# Minibinder variants against a sigma factor 70 region 4 protein

The target is an RNA polymerase sigma factor 70 region 4 type 2 domain-containing protein from Sphingomonadales.

Target sequence: MIARLLIRLRHRRALRLIEQALATMDELPRAVFERARFGNLNHAQIADELGITVTEVEQHFAAAMLHIVDHTDPVGGP

Starting binder sequence: SPQAVLDDVQRQMKATANEILKLIEELKKADGVTAEELSKEIAALVEKLKNLVDEWVQALINVNEALAAASQ

All structures and binding effects described here are predicted by computation, not measured in a laboratory.

## Round 1: M13E

M13E likely disfavors complex formation, so the starting design remains the parent. In the binder's first helix, M13 rests against target V69. Glutamate keeps that contact, and binder W56 picks up target M65, but placing a charge against a nonpolar valine probably costs more than this returns.

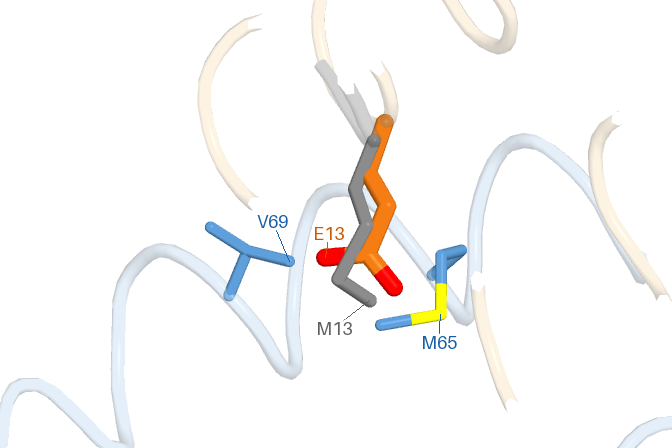
M13E beside target M65 and V69, with the old side chain gray, the new one orange and target residues blue. Only one of the repeated predictions is pictured each time, with dashes for its possible hydrogen bonds; the text follows the consensus of the predictions, so the two can differ.

## Round 2: M13R/A17Q

With M13R/A17Q, the binder is expected to bind far less tightly, and neither change is kept. In the parent's first helix, M13 meets target V69 and A17 fits against target A62 and L66. The variant cannot be placed reliably on the target. Long polar side chains may suit this nonpolar patch poorly, though either change could be responsible.

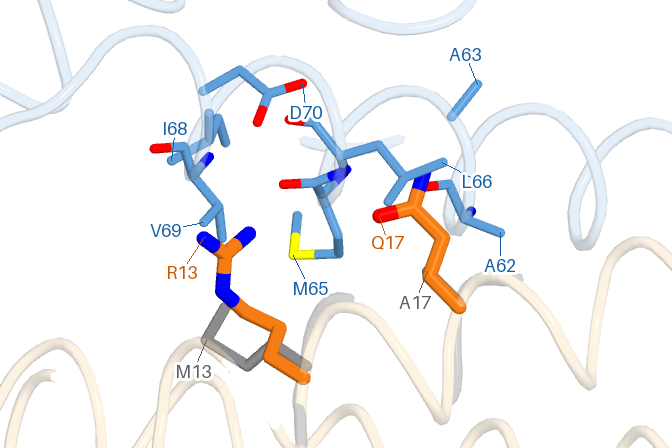
M13R/A17Q laid onto the parent's pose, near target A62, M65, L66 and V69.

## Round 3: Q10G

Predicted binding after Q10G is stronger, and this variant becomes the parent. Q10, in the binder's first helix, lies against target V69, which glycine only grazes. Meanwhile, binder M13, L60 and V63 gain contacts with target M65, T72 and P74, respectively. Removing the side chain may let both helices settle closer.

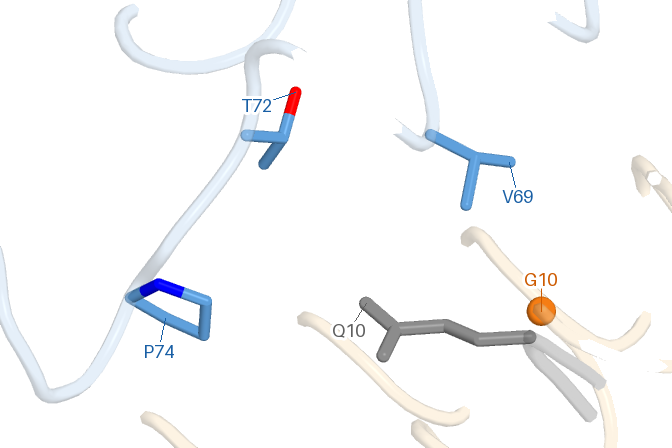
Q10G with target V69, T72 and P74.

## Round 4: I24L

I24L is modelled as a large loss for binding and is dropped. Both side chains reach from the binder's first helix to target T55, E58 and Q59, so the contacts do not explain the result. Isoleucine's branching near the backbone may simply fit better.

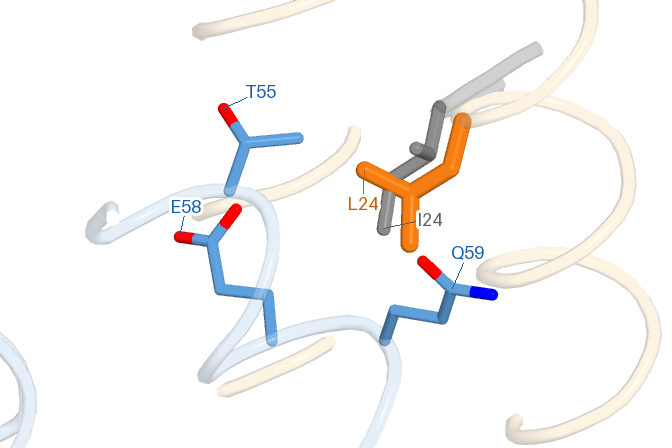
I24L with target T55, E58 and Q59.

## Round 5: A17L/V63L

A17L/V63L likely disfavors complex formation strongly, and the parent stays. Binder A17 normally sits against target A62 and L66, and V63, in the second helix, against target P74. The variant yields no dependable binding arrangement. As in round 2, a larger residue at 17 may crowd the interface, but neither round tests that alone.

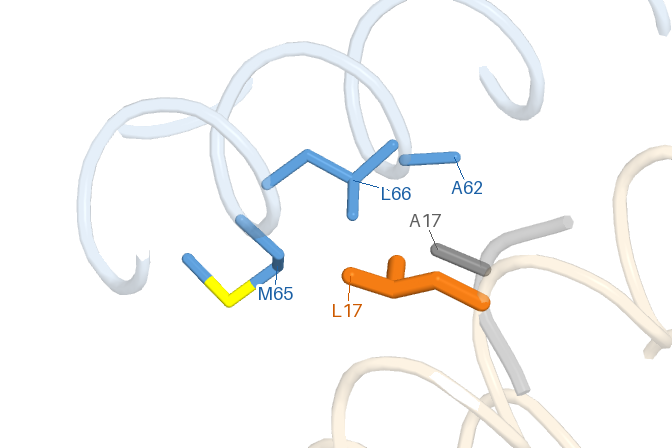
A17L with target A62, M65 and L66.

## Round 6: L6F

With L6F, the binder is expected to bind more tightly, and the change joins Q10G in the parent. This position, early in the first helix, contacts target P74 before and after. Aromatic rings often stack well on proline, so the gain plausibly comes from a better match with the same partner.

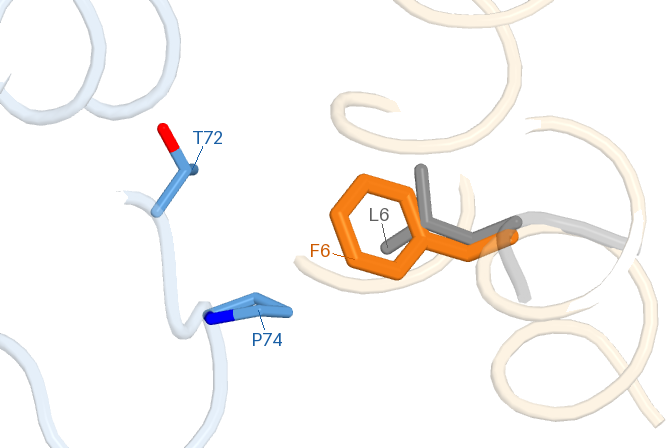
L6F with target T72 and P74.

## Round 7: L49Y

Computed binding after L49Y is much weaker, so leucine stays. Either residue reaches from the second helix to target F61 and M65. With tyrosine, however, binder V46 replaces K50 against target H43 and F61, and binder N18 leaves target L66. The bulkier ring seems to disturb the seating of both helices.

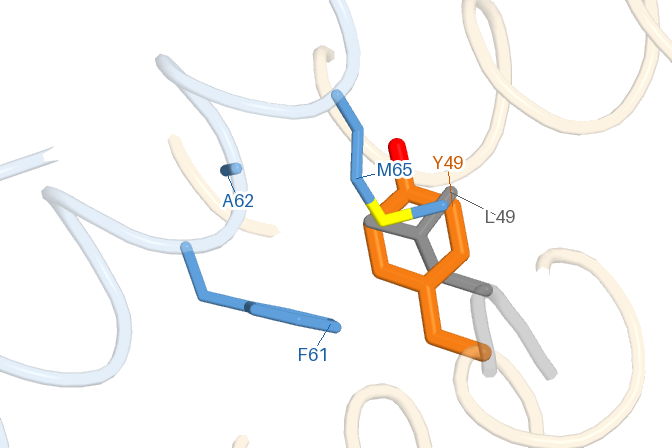
L49Y with target F61, A62 and M65.

## Round 8: F6R/K14G

F6R/K14G amounts to a large predicted loss and is discarded. In the parent's first helix, F6 covers target P74, while K14 lies along target L66 and V69 and forms a salt bridge with D70. Both replacements only skim the surface, and the bridge disappears. Binder M13 also loses target M65, and binder L60 loses target T72 and P74. Reduced packing is a likely cause, with each change's share unknown.

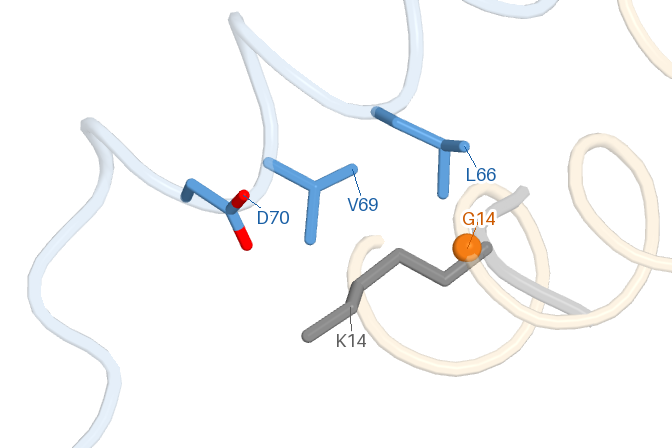
K14G with target L66, V69 and D70.

## Round 9: W56H

W56H likely works strongly against complex formation and is not kept. From the second helix, W56 spans target I18, I68 and T72, whereas histidine reaches only T72. The smaller, more polar ring probably leaves the nonpolar isoleucines poorly covered.

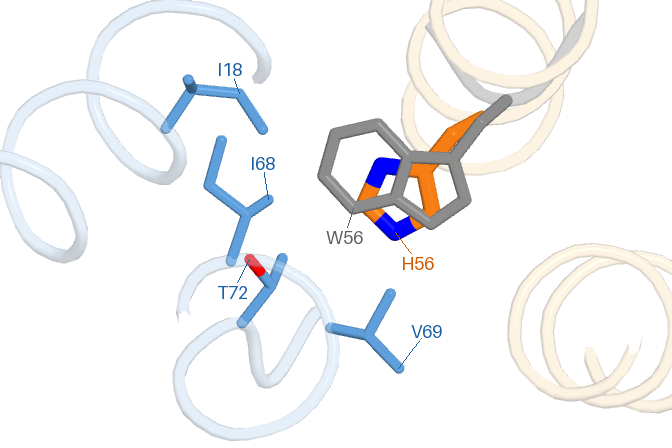
W56H with target I18, I68, V69 and T72.

## Round 10: L60F

With L60F, the binder is expected to bind much less tightly, so the parent stands. L60, in the second helix, nestles among target A14, I18, T72 and P74. Phenylalanine trades T72 for target L17, while binder K50 loses target H43 and binder L49 gains target A62. The rigid ring may shift the helix away from a better fit.

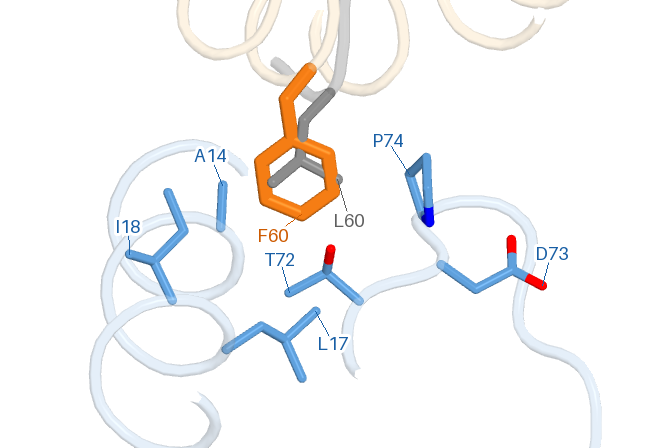
L60F with target A14, L17, I18, T72 and P74.

## Round 11: I61Y

Predicted binding after I61Y is about the same, and isoleucine is retained. This second-helix residue touches target H11, and tyrosine extends to target A14 as well. The site appears to have room for a ring without rewarding it.

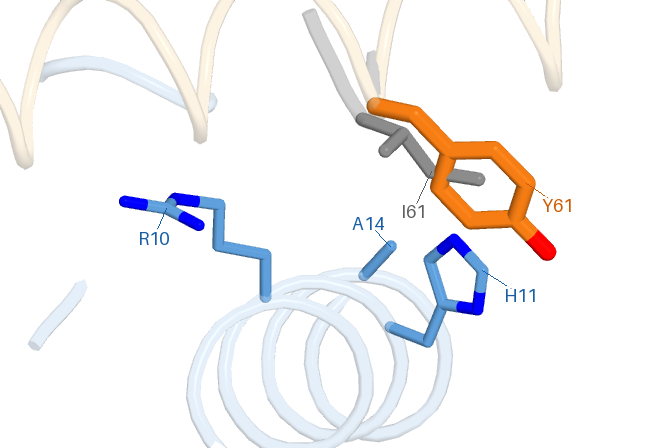
I61Y with target R10, H11 and A14.

## Round 12: M13S/K14Y

M13S/K14Y is modelled as roughly neutral for binding and is not carried forward. In the first helix, serine keeps methionine's contact with target M65 but loses V69. Tyrosine preserves lysine's packing against target L66 and V69 and replaces the salt bridge to D70 with a hydrogen bond. Binder L49, V53 and W56 gain target A62, F33 and M65, respectively, so gains and losses may cancel.

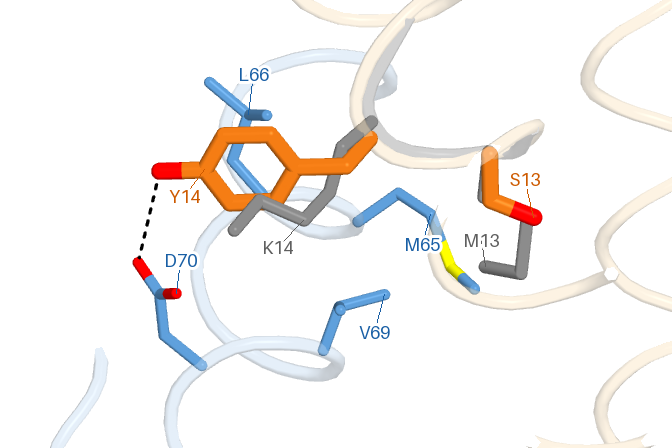
M13S/K14Y with target M65, L66, V69 and D70.

## Round 13: V46T

V46T likely leaves complex formation largely unaffected, and valine stays. Both residues lean from the second helix onto target E58, and their similar shapes may explain the tolerance. Binder L49 gains target A62 and binder K50 loses target H43, with little apparent net effect.

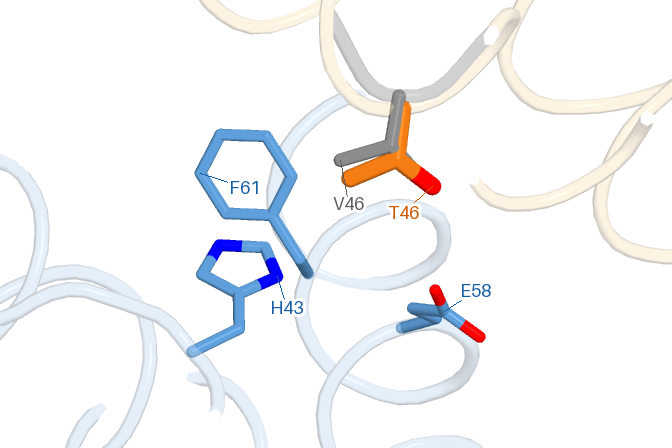
V46T with target H43, E58 and F61.

## Round 14: L27E

With L27E, the binder is expected to bind about as tightly, leaving the parent unchanged. Late in the first helix, either side chain merely brushes target T55. A charge at this edge can probably remain in water at little cost.

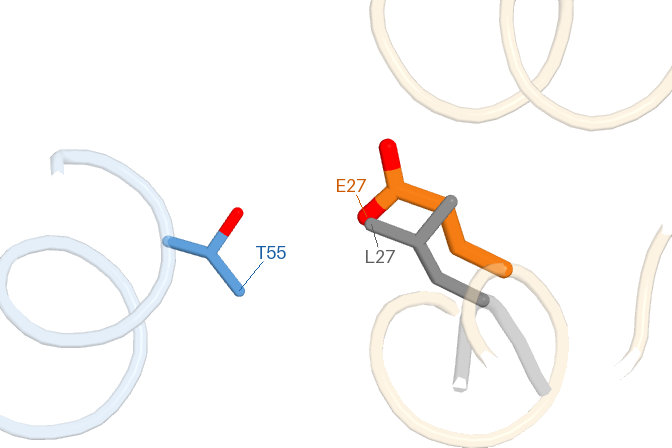
L27E with target T55.

## Round 15: V33K/N64V

Computed binding after V33K/N64V is essentially the same, and neither second-helix change is kept. Position 33 has no lasting target contact in either form. Binder N64 hydrogen-bonds to target R13 and the backbone of target R10. Valine gives up those bonds but still touches both arginines and adds target A14, while binder L67 gains target P74. Added packing may offset the lost polar interactions.

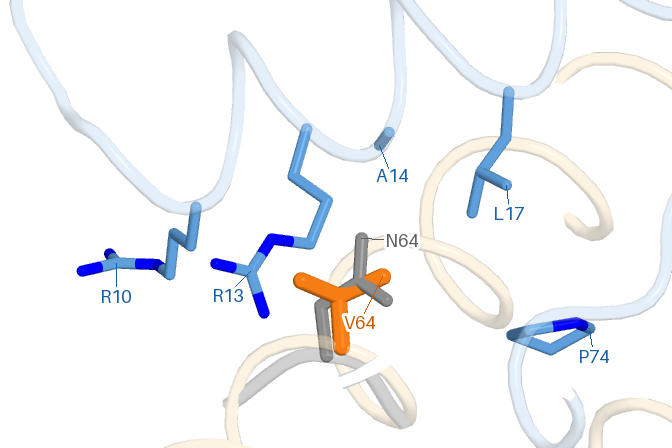
N64V with target R10, R13, A14, L17 and P74.

## Round 16: V9I

V9I is a non-event for predicted binding, so valine remains. Neither side chain at this first-helix position engages the target consistently, which probably explains why the extra carbon matters little.

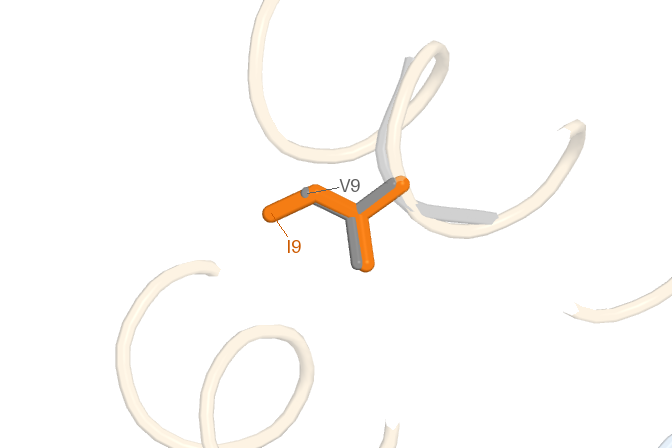
V9I, with no target residue close enough to be drawn.

## Round 17: G10N/K14S

G10N/K14S likely disfavors complex formation by a wide margin, and both first-helix changes are dropped. Asparagine restores packing against target V69, and binder L60 loses target T72, partly reversing round 3. Serine gives up lysine's contacts with target V69 and D70 and scarcely reaches L66. Added bulk at 10 and lost reach at 14 could each contribute.

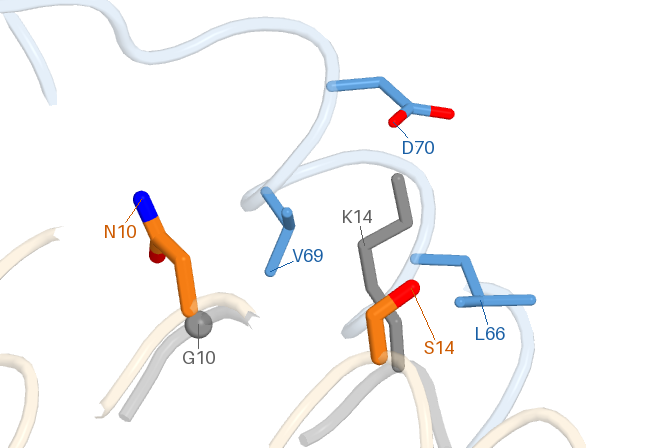
G10N/K14S with target L66, V69 and D70.

## Round 18: K50A/V53F

With K50A/V53F, the binder is expected to bind more tightly, and both second-helix changes enter the parent. Alanine keeps lysine's contact with target F61 but releases H43. Where valine meets only target M65, phenylalanine also reaches F33 and R37. Binder V46, L49 and W56 gain target F61, A62 and V69, respectively. The ring may fill unused space while alanine allows a closer approach, but their effects are not separated.

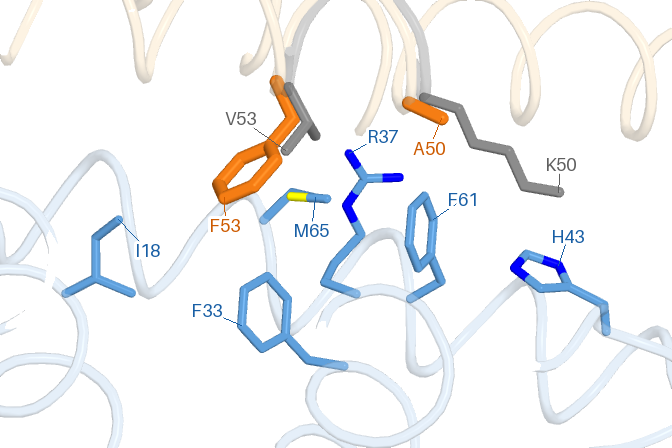
K50A/V53F with target F33, R37, H43, F61 and M65.

## What the target wants from a binder

The best design overall carries L6F/Q10G/K50A/V53F. It is predicted to bind far better than the start, with a confidently modelled interface.

Final binder sequence: SPQAVFDDVGRQMKATANEILKLIEELKKADGVTAEELSKEIAALVEKLANLFDEWVQALINVNEALAAASQ

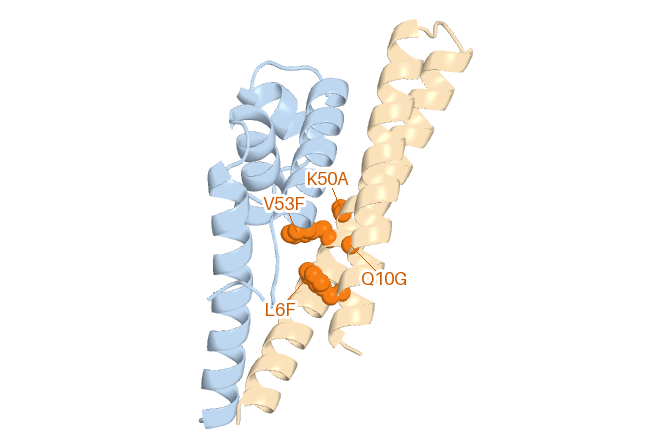
The final complex, with the target pale blue, the binder pale orange and side chains that differ from the start as orange spheres.

The predictions favor a closely fitted, mostly nonpolar face across both binder helices. On the first, they favor an aromatic ring at 6 against target P74, glycine at 10, and isoleucine at 24 against target T55, E58 and Q59. Paired changes suggest, less firmly, a small residue at 17 and a long one at 14 that covers target L66 and V69 while offering D70 a polar partner.

On the second helix, they favor leucine at 49 against target F61 and M65, tryptophan at 56 across target I18 and I68, leucine at 60, and alanine at 50 together with phenylalanine at 53. Binder D54 forms a salt bridge with target R37 in both the starting and final designs, though its contribution is untested.

The changes to avoid, by these predictions, are glutamate at 13, bulky rings at 49 or 60, histidine at 56 and even the conservative leucine at 24. Enlarging 17 or cutting 14 short also looks risky. The substitutions tried at binder positions 9, 27, 33, 46, 61 and 64 make little difference to modelled binding.